User: What is the target?

Reply: A bacterial mRNA interferase, or possibly one domain of it.

User: The target sequence is MPLEISKFSIFIADLGETLGTEPGKIRPVVVIQTDLLNDAHPSTIVCPLTTNILPKGQPIRVRVSPSRSSGLRQDSEVMVDQIRTIDNRRFLRRIGRLTRGQKERLARAVHLLVCE
The starting design, an 84-residue minibinder, is GEEELAEQAYRALRRLVEFDLPEEQQNDIFDAYQYFQDGDFEKAIELAKKVIEEVEDEEAKALLEELLKLYEEYKAAAERRAAQ

Backbone model:
């Protein structure tokens, strides 16, 4: 059954085998790919989430608290430095999406990491 | 070793995904696995035990019991390594 993939939505995804320090296996991810490409591309750019909260002030991490909107039940951080493209077949289940403030912080973090 | 236990847990979870379990049970299963991946073994074990009591499908329950055993074994192995 096809999942509707949209920017800033949060999914459970199978990231596959781990290699070195890369987060893998099954975990939440947030879609950062533009909706101009979603539905048309067989792959999607995402950032994985972790419950290992880093010390305050980390620009490569965006905090996402548990909420009905995010679908997360654990305090989590988006690992912007672990940005990657995954095949759309790796998405298992949609669980929510980011709030407006979280979207803005994530967009700034991605810009800083990959554009500056 | 610990790496083999983690791989077995991943495979068991991949099989569980194929079951059409109630949404709350699916949520608990994924939460337990995330706790396990992030090193919070006590929460992973506690949540796995809760879900095992709720799941009605016998094959899915057997897979959850396998996951619980793997979480417990991994925790014990990690504790032994830390004590060295």
């Amino acid at each position: 059954m096809p999942l509707e993939i949209s920017k800033f939505s949060i999914f459970i995804a199978d990231l596959g085998e781990t290699l070195g320090t890369e987060p893998g296996k099954i975990r939440p991810v947030v879609v950062i790919q533009t909706d101009l490409l979603n539905d048309a591309h067989p792959s999607t750019i995402v950032c994985p989430l972790t419950t290992n909260i880093l010390p305050k002030g980390q620009p490569i991490r965006v905090r996402v608290s548990p909420s009905r909107s995010s679908g997360l039940r654990q305090d989590s951080e988006v690992m912007v430095d672990q940005i990657r493209t995954i095949d759309n077949r790796r998405f298992l289940r949609r669980i929510g999406r980011l709030t407006r403030g979280q979207k803005e912080r994530l967009a700034r973090a991605v810009h800083l990491l990959v554009c500056e | 070793g610990e790496e083999e236990l983690a791989e077995q847990a991943y495979r068991a979870l991949r099989r569980l995904v194929e079951f059409d379990l109630p949404e709350e049970q699916q949520n608990d299963i994924f939460d337990a696995y995330q706790y396990f991946q992030d090193g919070d073994f006590e929460k992973a074990i506690e949540l796995a035990k809760k879900v095992i009591e709720e799941v009605e499908d016998e094959e899915a329950k057997a897979l959850l019991e396998e996951l619980l055993k793997l979480y417990e074994e991994y925790k014990a192995a990690a504790e032994r390594r830390a004590a060295q």
Where does it sit?

Reply: A structure prediction model supplies every structure and outcome here, so none is a measurement. The site spans the target's strand residues I12, D14, I26, R27, P28, L92, R93 and I95, and loop residues including K25, T51, R73 and Q74. The binder's first helix lies by D14, K25 and I26, and its second reaches across the rest.

User: The starting design is our working design, and each step is judged against whichever is best so far. In which direction does Y10E with N27D push binding?

Reply: Sharply downward, by prediction. The binder's Y10 hydrogen-bonds to the target's D14 and rests against K25 and I26, while its N27 hydrogen-bonds to R93 and the backbone of R73. The mutant has no reliable placement on the target. Trading a ring for a negative charge beside D14 is a plausible cause, but the mutations are not separated.

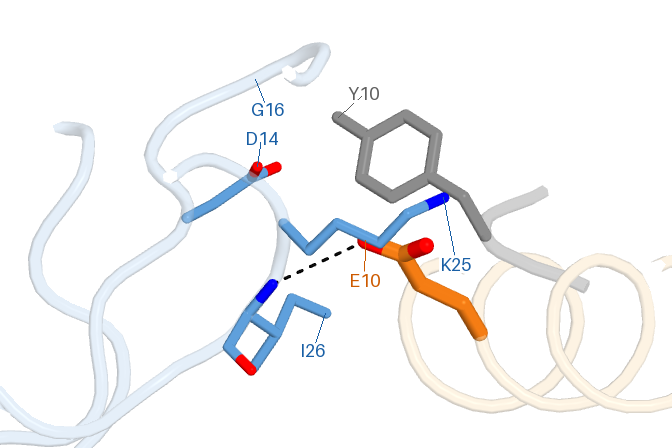
Y10E near the target's D14, K25 and I26, with the old side chain gray, the new one orange and target residues blue. Only one of the repeated predictions is pictured each time, with dashes for its possible hydrogen bonds; the text goes by what most predictions agree on, which may be fewer bonds.

User: Does V17A with Q26E hurt binding?

Reply: Yes, it is predicted to hurt. The binder's V17 only grazes the target's L92, and its Q26 only grazes R93. The mutant's position is uncertain, and such light contacts do not explain the decline.

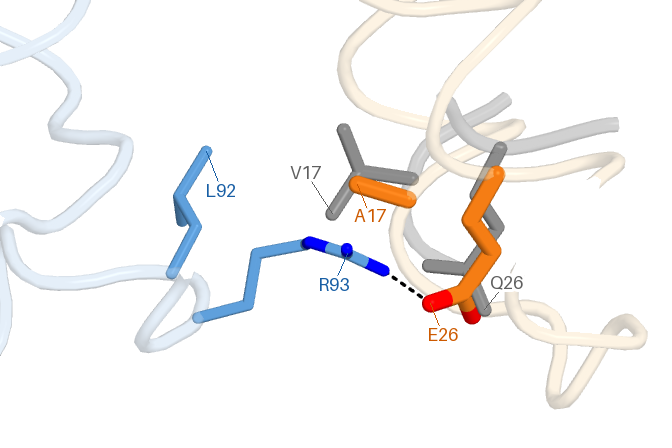
V17A and Q26E beside the target's L92 and R93.

User: Say whether Q34A hurts or helps.

Reply: It hurts, in the model. Q34, on the binder's second helix, lies against the target's P28 and T51 and hydrogen-bonds to Q74. No dependable complex emerges with alanine, which is probably too short to fill that space.

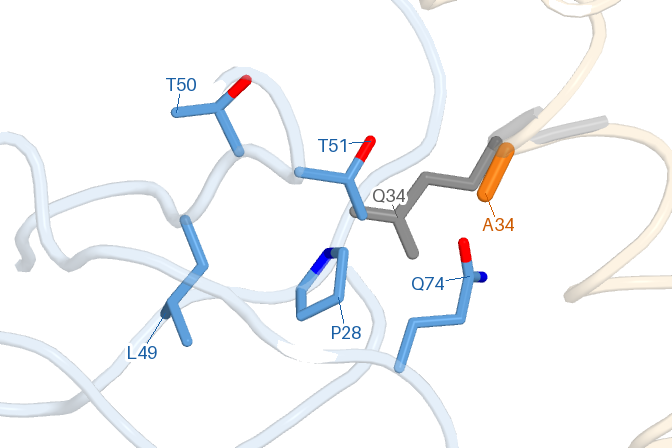
Q34A with the target's P28, T51 and Q74.

User: If we introduced E7D and E23F, should we expect the binder to improve?

Reply: No, expect a decline. The binder's E7 forms a salt bridge with the target's K25, though it is also near the like-charged E17, and its E23 just brushes R93. A shorter aspartate might miss K25, but the mutant cannot be placed with confidence and either mutation could be responsible.

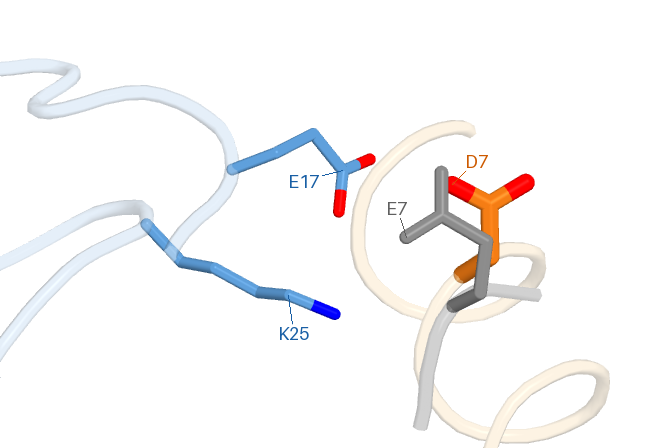
E7D near the target's E17 and K25.

User: If D31N went into the binder, would the complex be more or less stable?

Reply: Less stable, as computed. The binder's D31 sits against the target's R73 and forms a salt bridge with it. Asparagine keeps the size but drops the charge, so it likely gives up that attraction with nothing in return. Its own contacts are too uncertain to read, and the starting design stays.

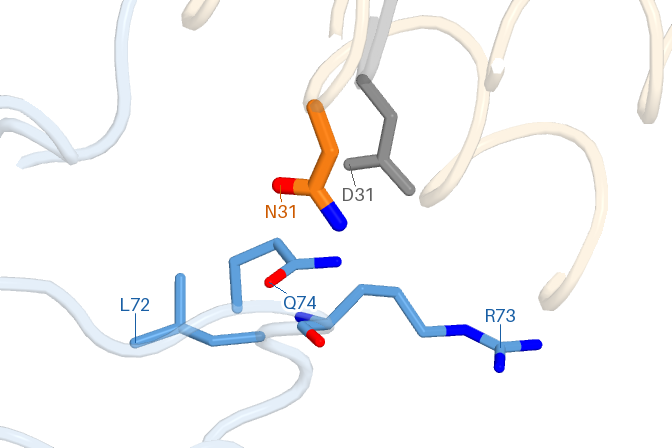
D31N beside the target's L72, R73 and Q74.

User: Would you expect D38E to help the binder engage the target?

Reply: No, predicted engagement is about the same. The binder's D38 pairs with the target's R27 and hydrogen-bonds to T51 and its backbone. The longer glutamate keeps the salt bridge and bonds to T50 instead, while the binder's E23 gains a salt bridge to R93. It looks like an even trade and is not kept.

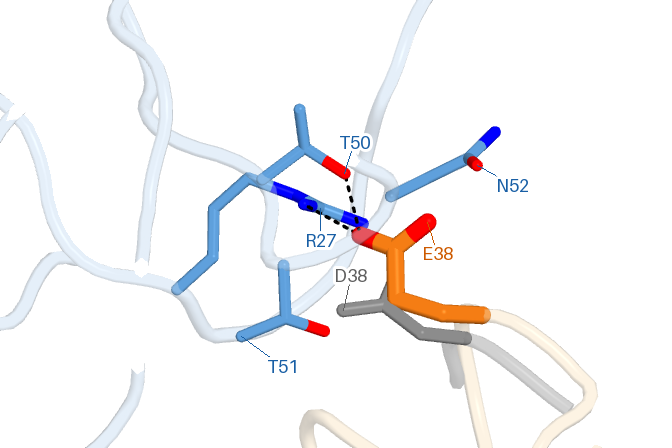
D38E with the target's R27, T50 and T51.

User: In which direction does D31F push binding?

Reply: Upward, the model predicts. The salt bridges from the binder's D31 and E24 to the target's R73 disappear, but the new ring packs against L72, R73 and I95. The binder's F30 also reaches L92, and its E23 pairs with R93. Covering nonpolar surface, including arginine's hydrocarbon stem, seems to repay the lost charge in a way asparagine cannot. D31F joins the working design.

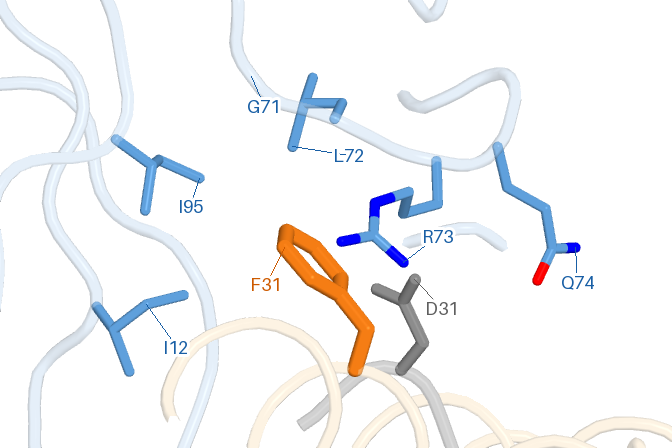
D31F among the target's L72, R73 and I95.

User: Does F31D with Q34M hurt binding?

Reply: Yes, predicted binding weakens. Methionine keeps Q34's contact with the target's P28 and adds T51. Aspartate touches R73 and hydrogen-bonds to Q74 but leaves L72 and I95, and the binder's E23 loses its bridge to R93. Undoing the previous gain could explain the decline, so methionine's own effect is unclear.

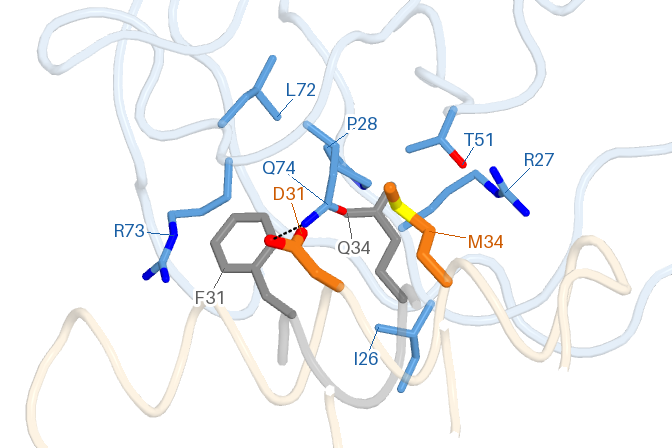
F31D and Q34M near the target's P28, T51, R73 and Q74.

User: Say whether F31Q hurts or helps.

Reply: The prediction is that it hurts. Glutamine still leans on the target's R73 and adds a hydrogen bond to Q74, but it gives up L72 and I95. An exposed hydrogen bond competes with water, which may make it a poor substitute for the ring's packing.

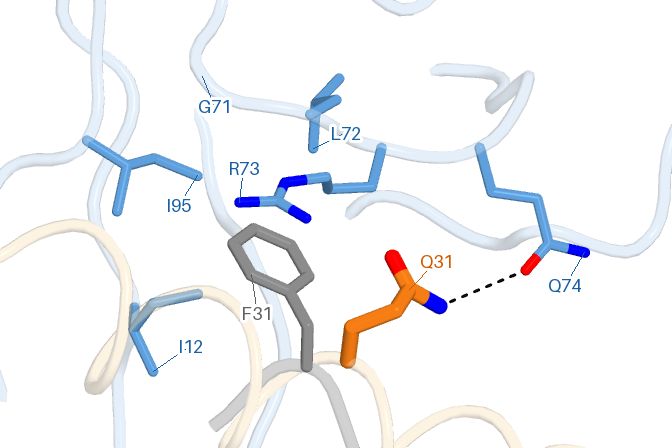
F31Q with the target's L72, R73, Q74 and I95.

User: If we introduced F30M, should we expect improvement?

Reply: No, a decline is expected. The binder's F30 touches the target's I12, I26, L92 and R93, and methionine retains only I12. The binder's E23 loses its bridge to R93, its D28 settles against R73, and its K50 comes near that same positively charged arginine. The flexible, unbranched side chain may fit this patch too loosely.

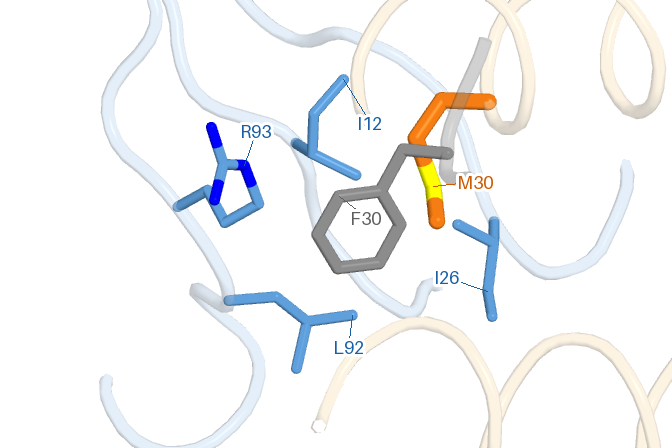
F30M facing the target's I12, I26, L92 and R93.

User: With N27I and F31D, would the complex be more or less stable?

Reply: Less stable, according to the model. Isoleucine rests on the target's R73 but cannot make N27's hydrogen bond to R93. Aspartate touches only Q74, in place of L72, R73 and I95, and the binder's F30 slips off R93. Losing the ring is a likely cause, leaving isoleucine's share unknown.

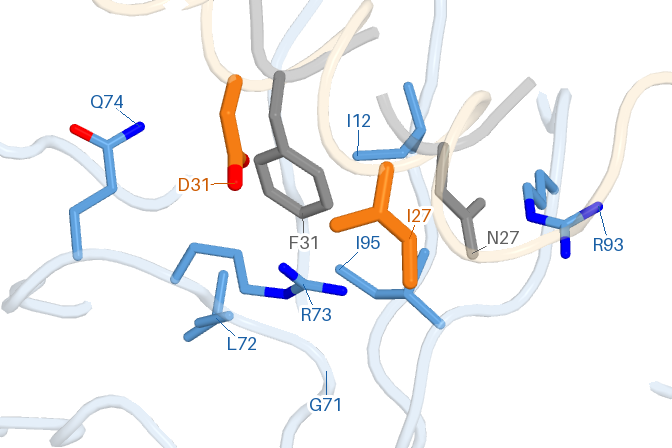
N27I and F31D near the target's R73, Q74, R93 and I95.

User: Would you expect F30L with Q34L to help the binder engage the target?

Reply: Yes, it is predicted to help greatly. The binder's L30 holds the target's I12 and R93 while releasing I26 and L92. Its L34 covers both I26 and P28, where glutamine touched only P28. The salt bridge from the binder's E7 to K25 is lost. The leucines may fit this nonpolar strand surface better as a pair, though this step cannot divide the credit. Both enter the working design.

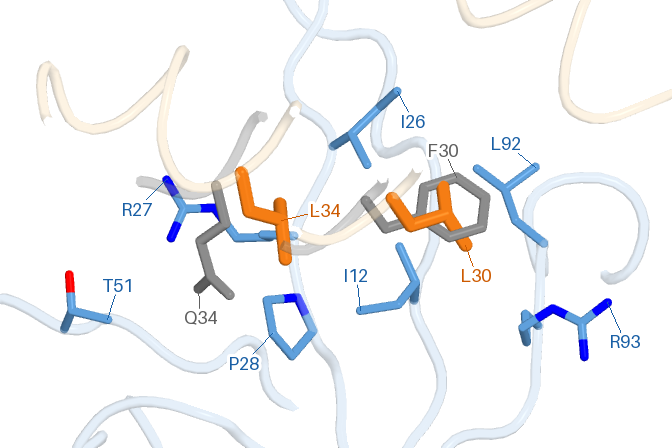
F30L and Q34L against the target's I12, I26, P28 and R93.

User: In which direction does Y10K with F31D push binding?

Reply: Steeply downward, as modelled. Lysine turns Y10's hydrogen bond with the target's D14 into a salt bridge and still touches I26. Aspartate pairs with R73 but abandons I95. The binder's Y35 also leaves Q74, while its Q37 picks up K25. The new charge pairs apparently cannot replace the aromatic packing, although the cost of losing Y10 is not isolated.

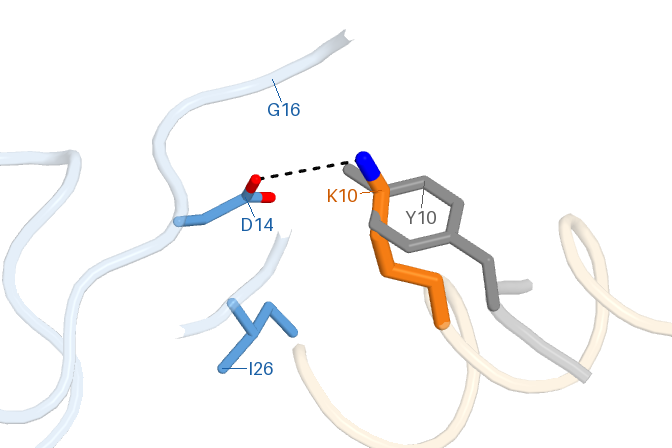
Y10K beside the target's D14 and I26.

User: Does L34F hurt binding?

Reply: Yes, the predicted loss is large. Phenylalanine keeps the target's P28 and reaches R27, T50 and T51, but loses I26. The binder's D38 gains bonds to R27 and the T51 backbone, and its K43 to Q74. These added contacts do not explain a decline; perhaps the ring is too bulky to settle where leucine does.

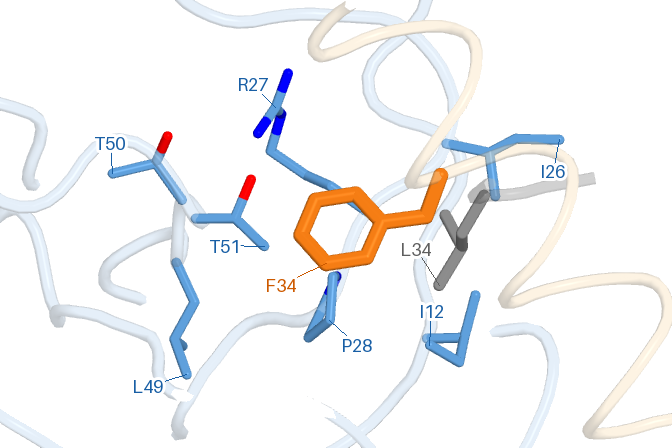
L34F among the target's I26, R27, P28, T50 and T51.

User: Say whether L34Q hurts or helps.

Reply: It is computed to hurt. Restoring glutamine keeps the target's P28 but drops I26. Since the binder's L30 stays in place, this shows that L34 itself contributes in the model, probably by laying a nonpolar surface across both residues.

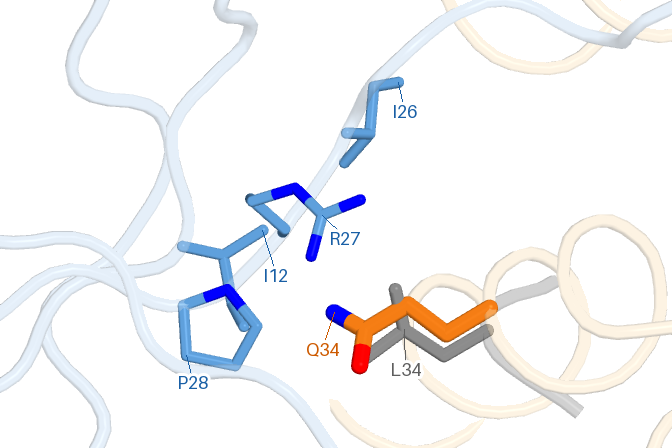
L34Q by the target's I26 and P28.

User: If we introduced L34N, should we expect improvement?

Reply: No, expect a large decline. Asparagine is close to leucine in shape but polar, and it only skims the target's I26, R27 and P28. The binder's F31 gains contact with I12, evidently not enough to compensate. The site seems to need hydrophobic character as well as suitable size.

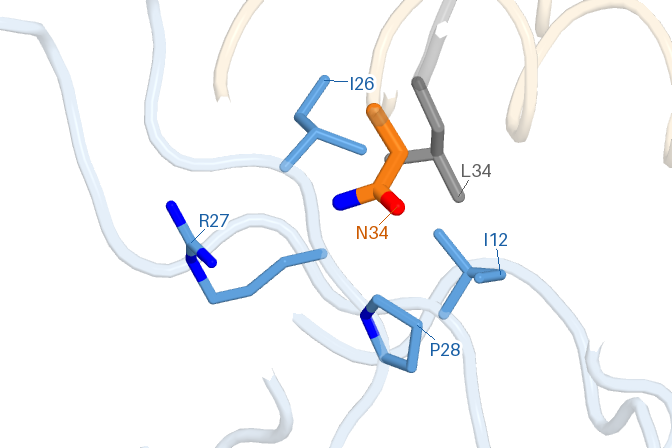
L34N near the target's I26, R27 and P28.

User: If D38Q went in, would the complex be more or less stable?

Reply: More stable, by prediction. In the working design, the binder's D38 no longer pairs with the target's R27 and only hydrogen-bonds to T51. Glutamine bonds to Q74 instead. Shedding an unpaired charge may help, as may an amide that both donates and accepts hydrogen bonds. D38Q is carried forward.

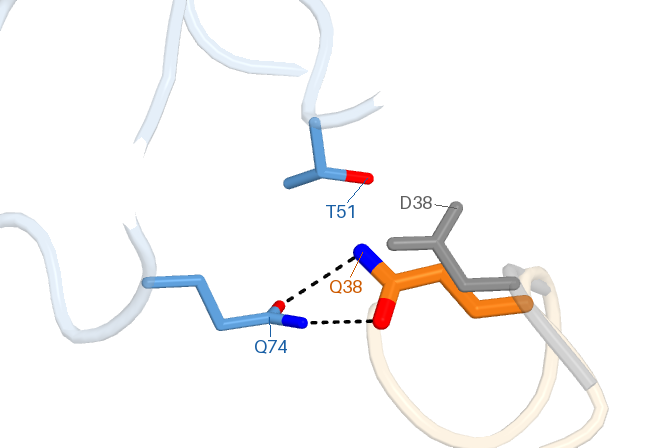
D38Q with the target's T51 and Q74.

User: Would you expect L34K with Y35F to help the binder engage the target?

Reply: No, it is expected to hinder engagement. Lysine keeps the target's P28 but loses I26, while phenylalanine rests on Q74 just as tyrosine does. The binder's Y10 gains G24, and its Q38 gains a hydrogen bond to T51. Lysine is the likelier cause, given the other replacements for L34, but it is not tested alone.

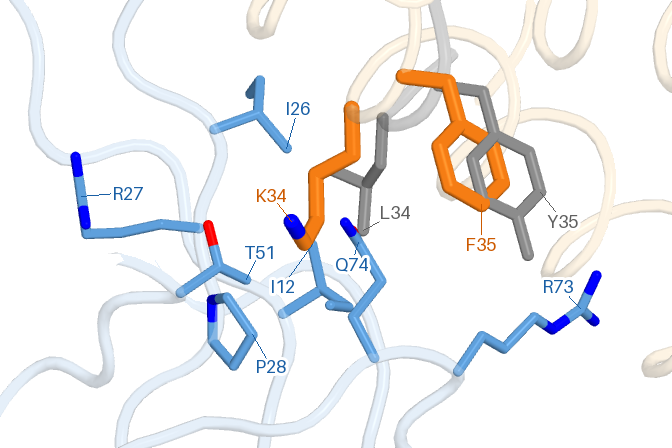
L34K and Y35F near the target's I26, P28 and Q74.

User: Which design is best overall?

Reply: The one carrying F30L, D31F, Q34L and D38Q. It has a confidently modelled interface and is predicted to bind far better than the start.

Its sequence is GEEELAEQAYRALRRLVEFDLPEEQQNDILFAYLYFQQGDFEKAIELAKKVIEEVEDEEAKALLEELLKLYEEYKAAAERRAAQ

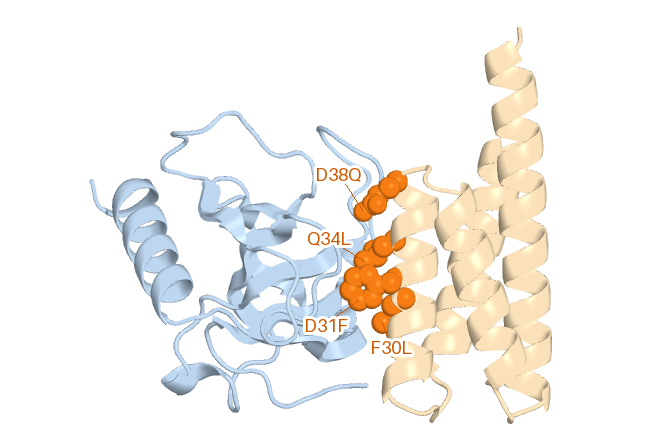
The final complex, with the target pale blue, the binder pale orange and the side chains that differ from the start as orange spheres.

User: What does this target want from a binder?

Reply: The predictions favor a hydrophobic core on the binder's second helix. Position 31 suits phenylalanine, packed against the target's R73 and I95. Position 34 suits leucine across I26 and P28. Leucine at 30 covers I12 and R93, though its benefit is seen only together with L34.

Around that core, they favor neutral glutamine at 38, bonded to the target's Q74. The best design also keeps the binder's Y10 and R14 at the target's D14, N27 at R93, D28 at R73, Y35 at Q74, and L13, Y33 and Q37 at I26, although none of these is tested alone.

The predictions argue against polar replacements for F31, methionine at 30, and a tiny, polar or bulky aromatic side chain at 34. Replacing Y10 with a charge also looks risky. On this surface, they tend to favor well-fitted nonpolar packing over an extra salt bridge or hydrogen bond gained at its expense.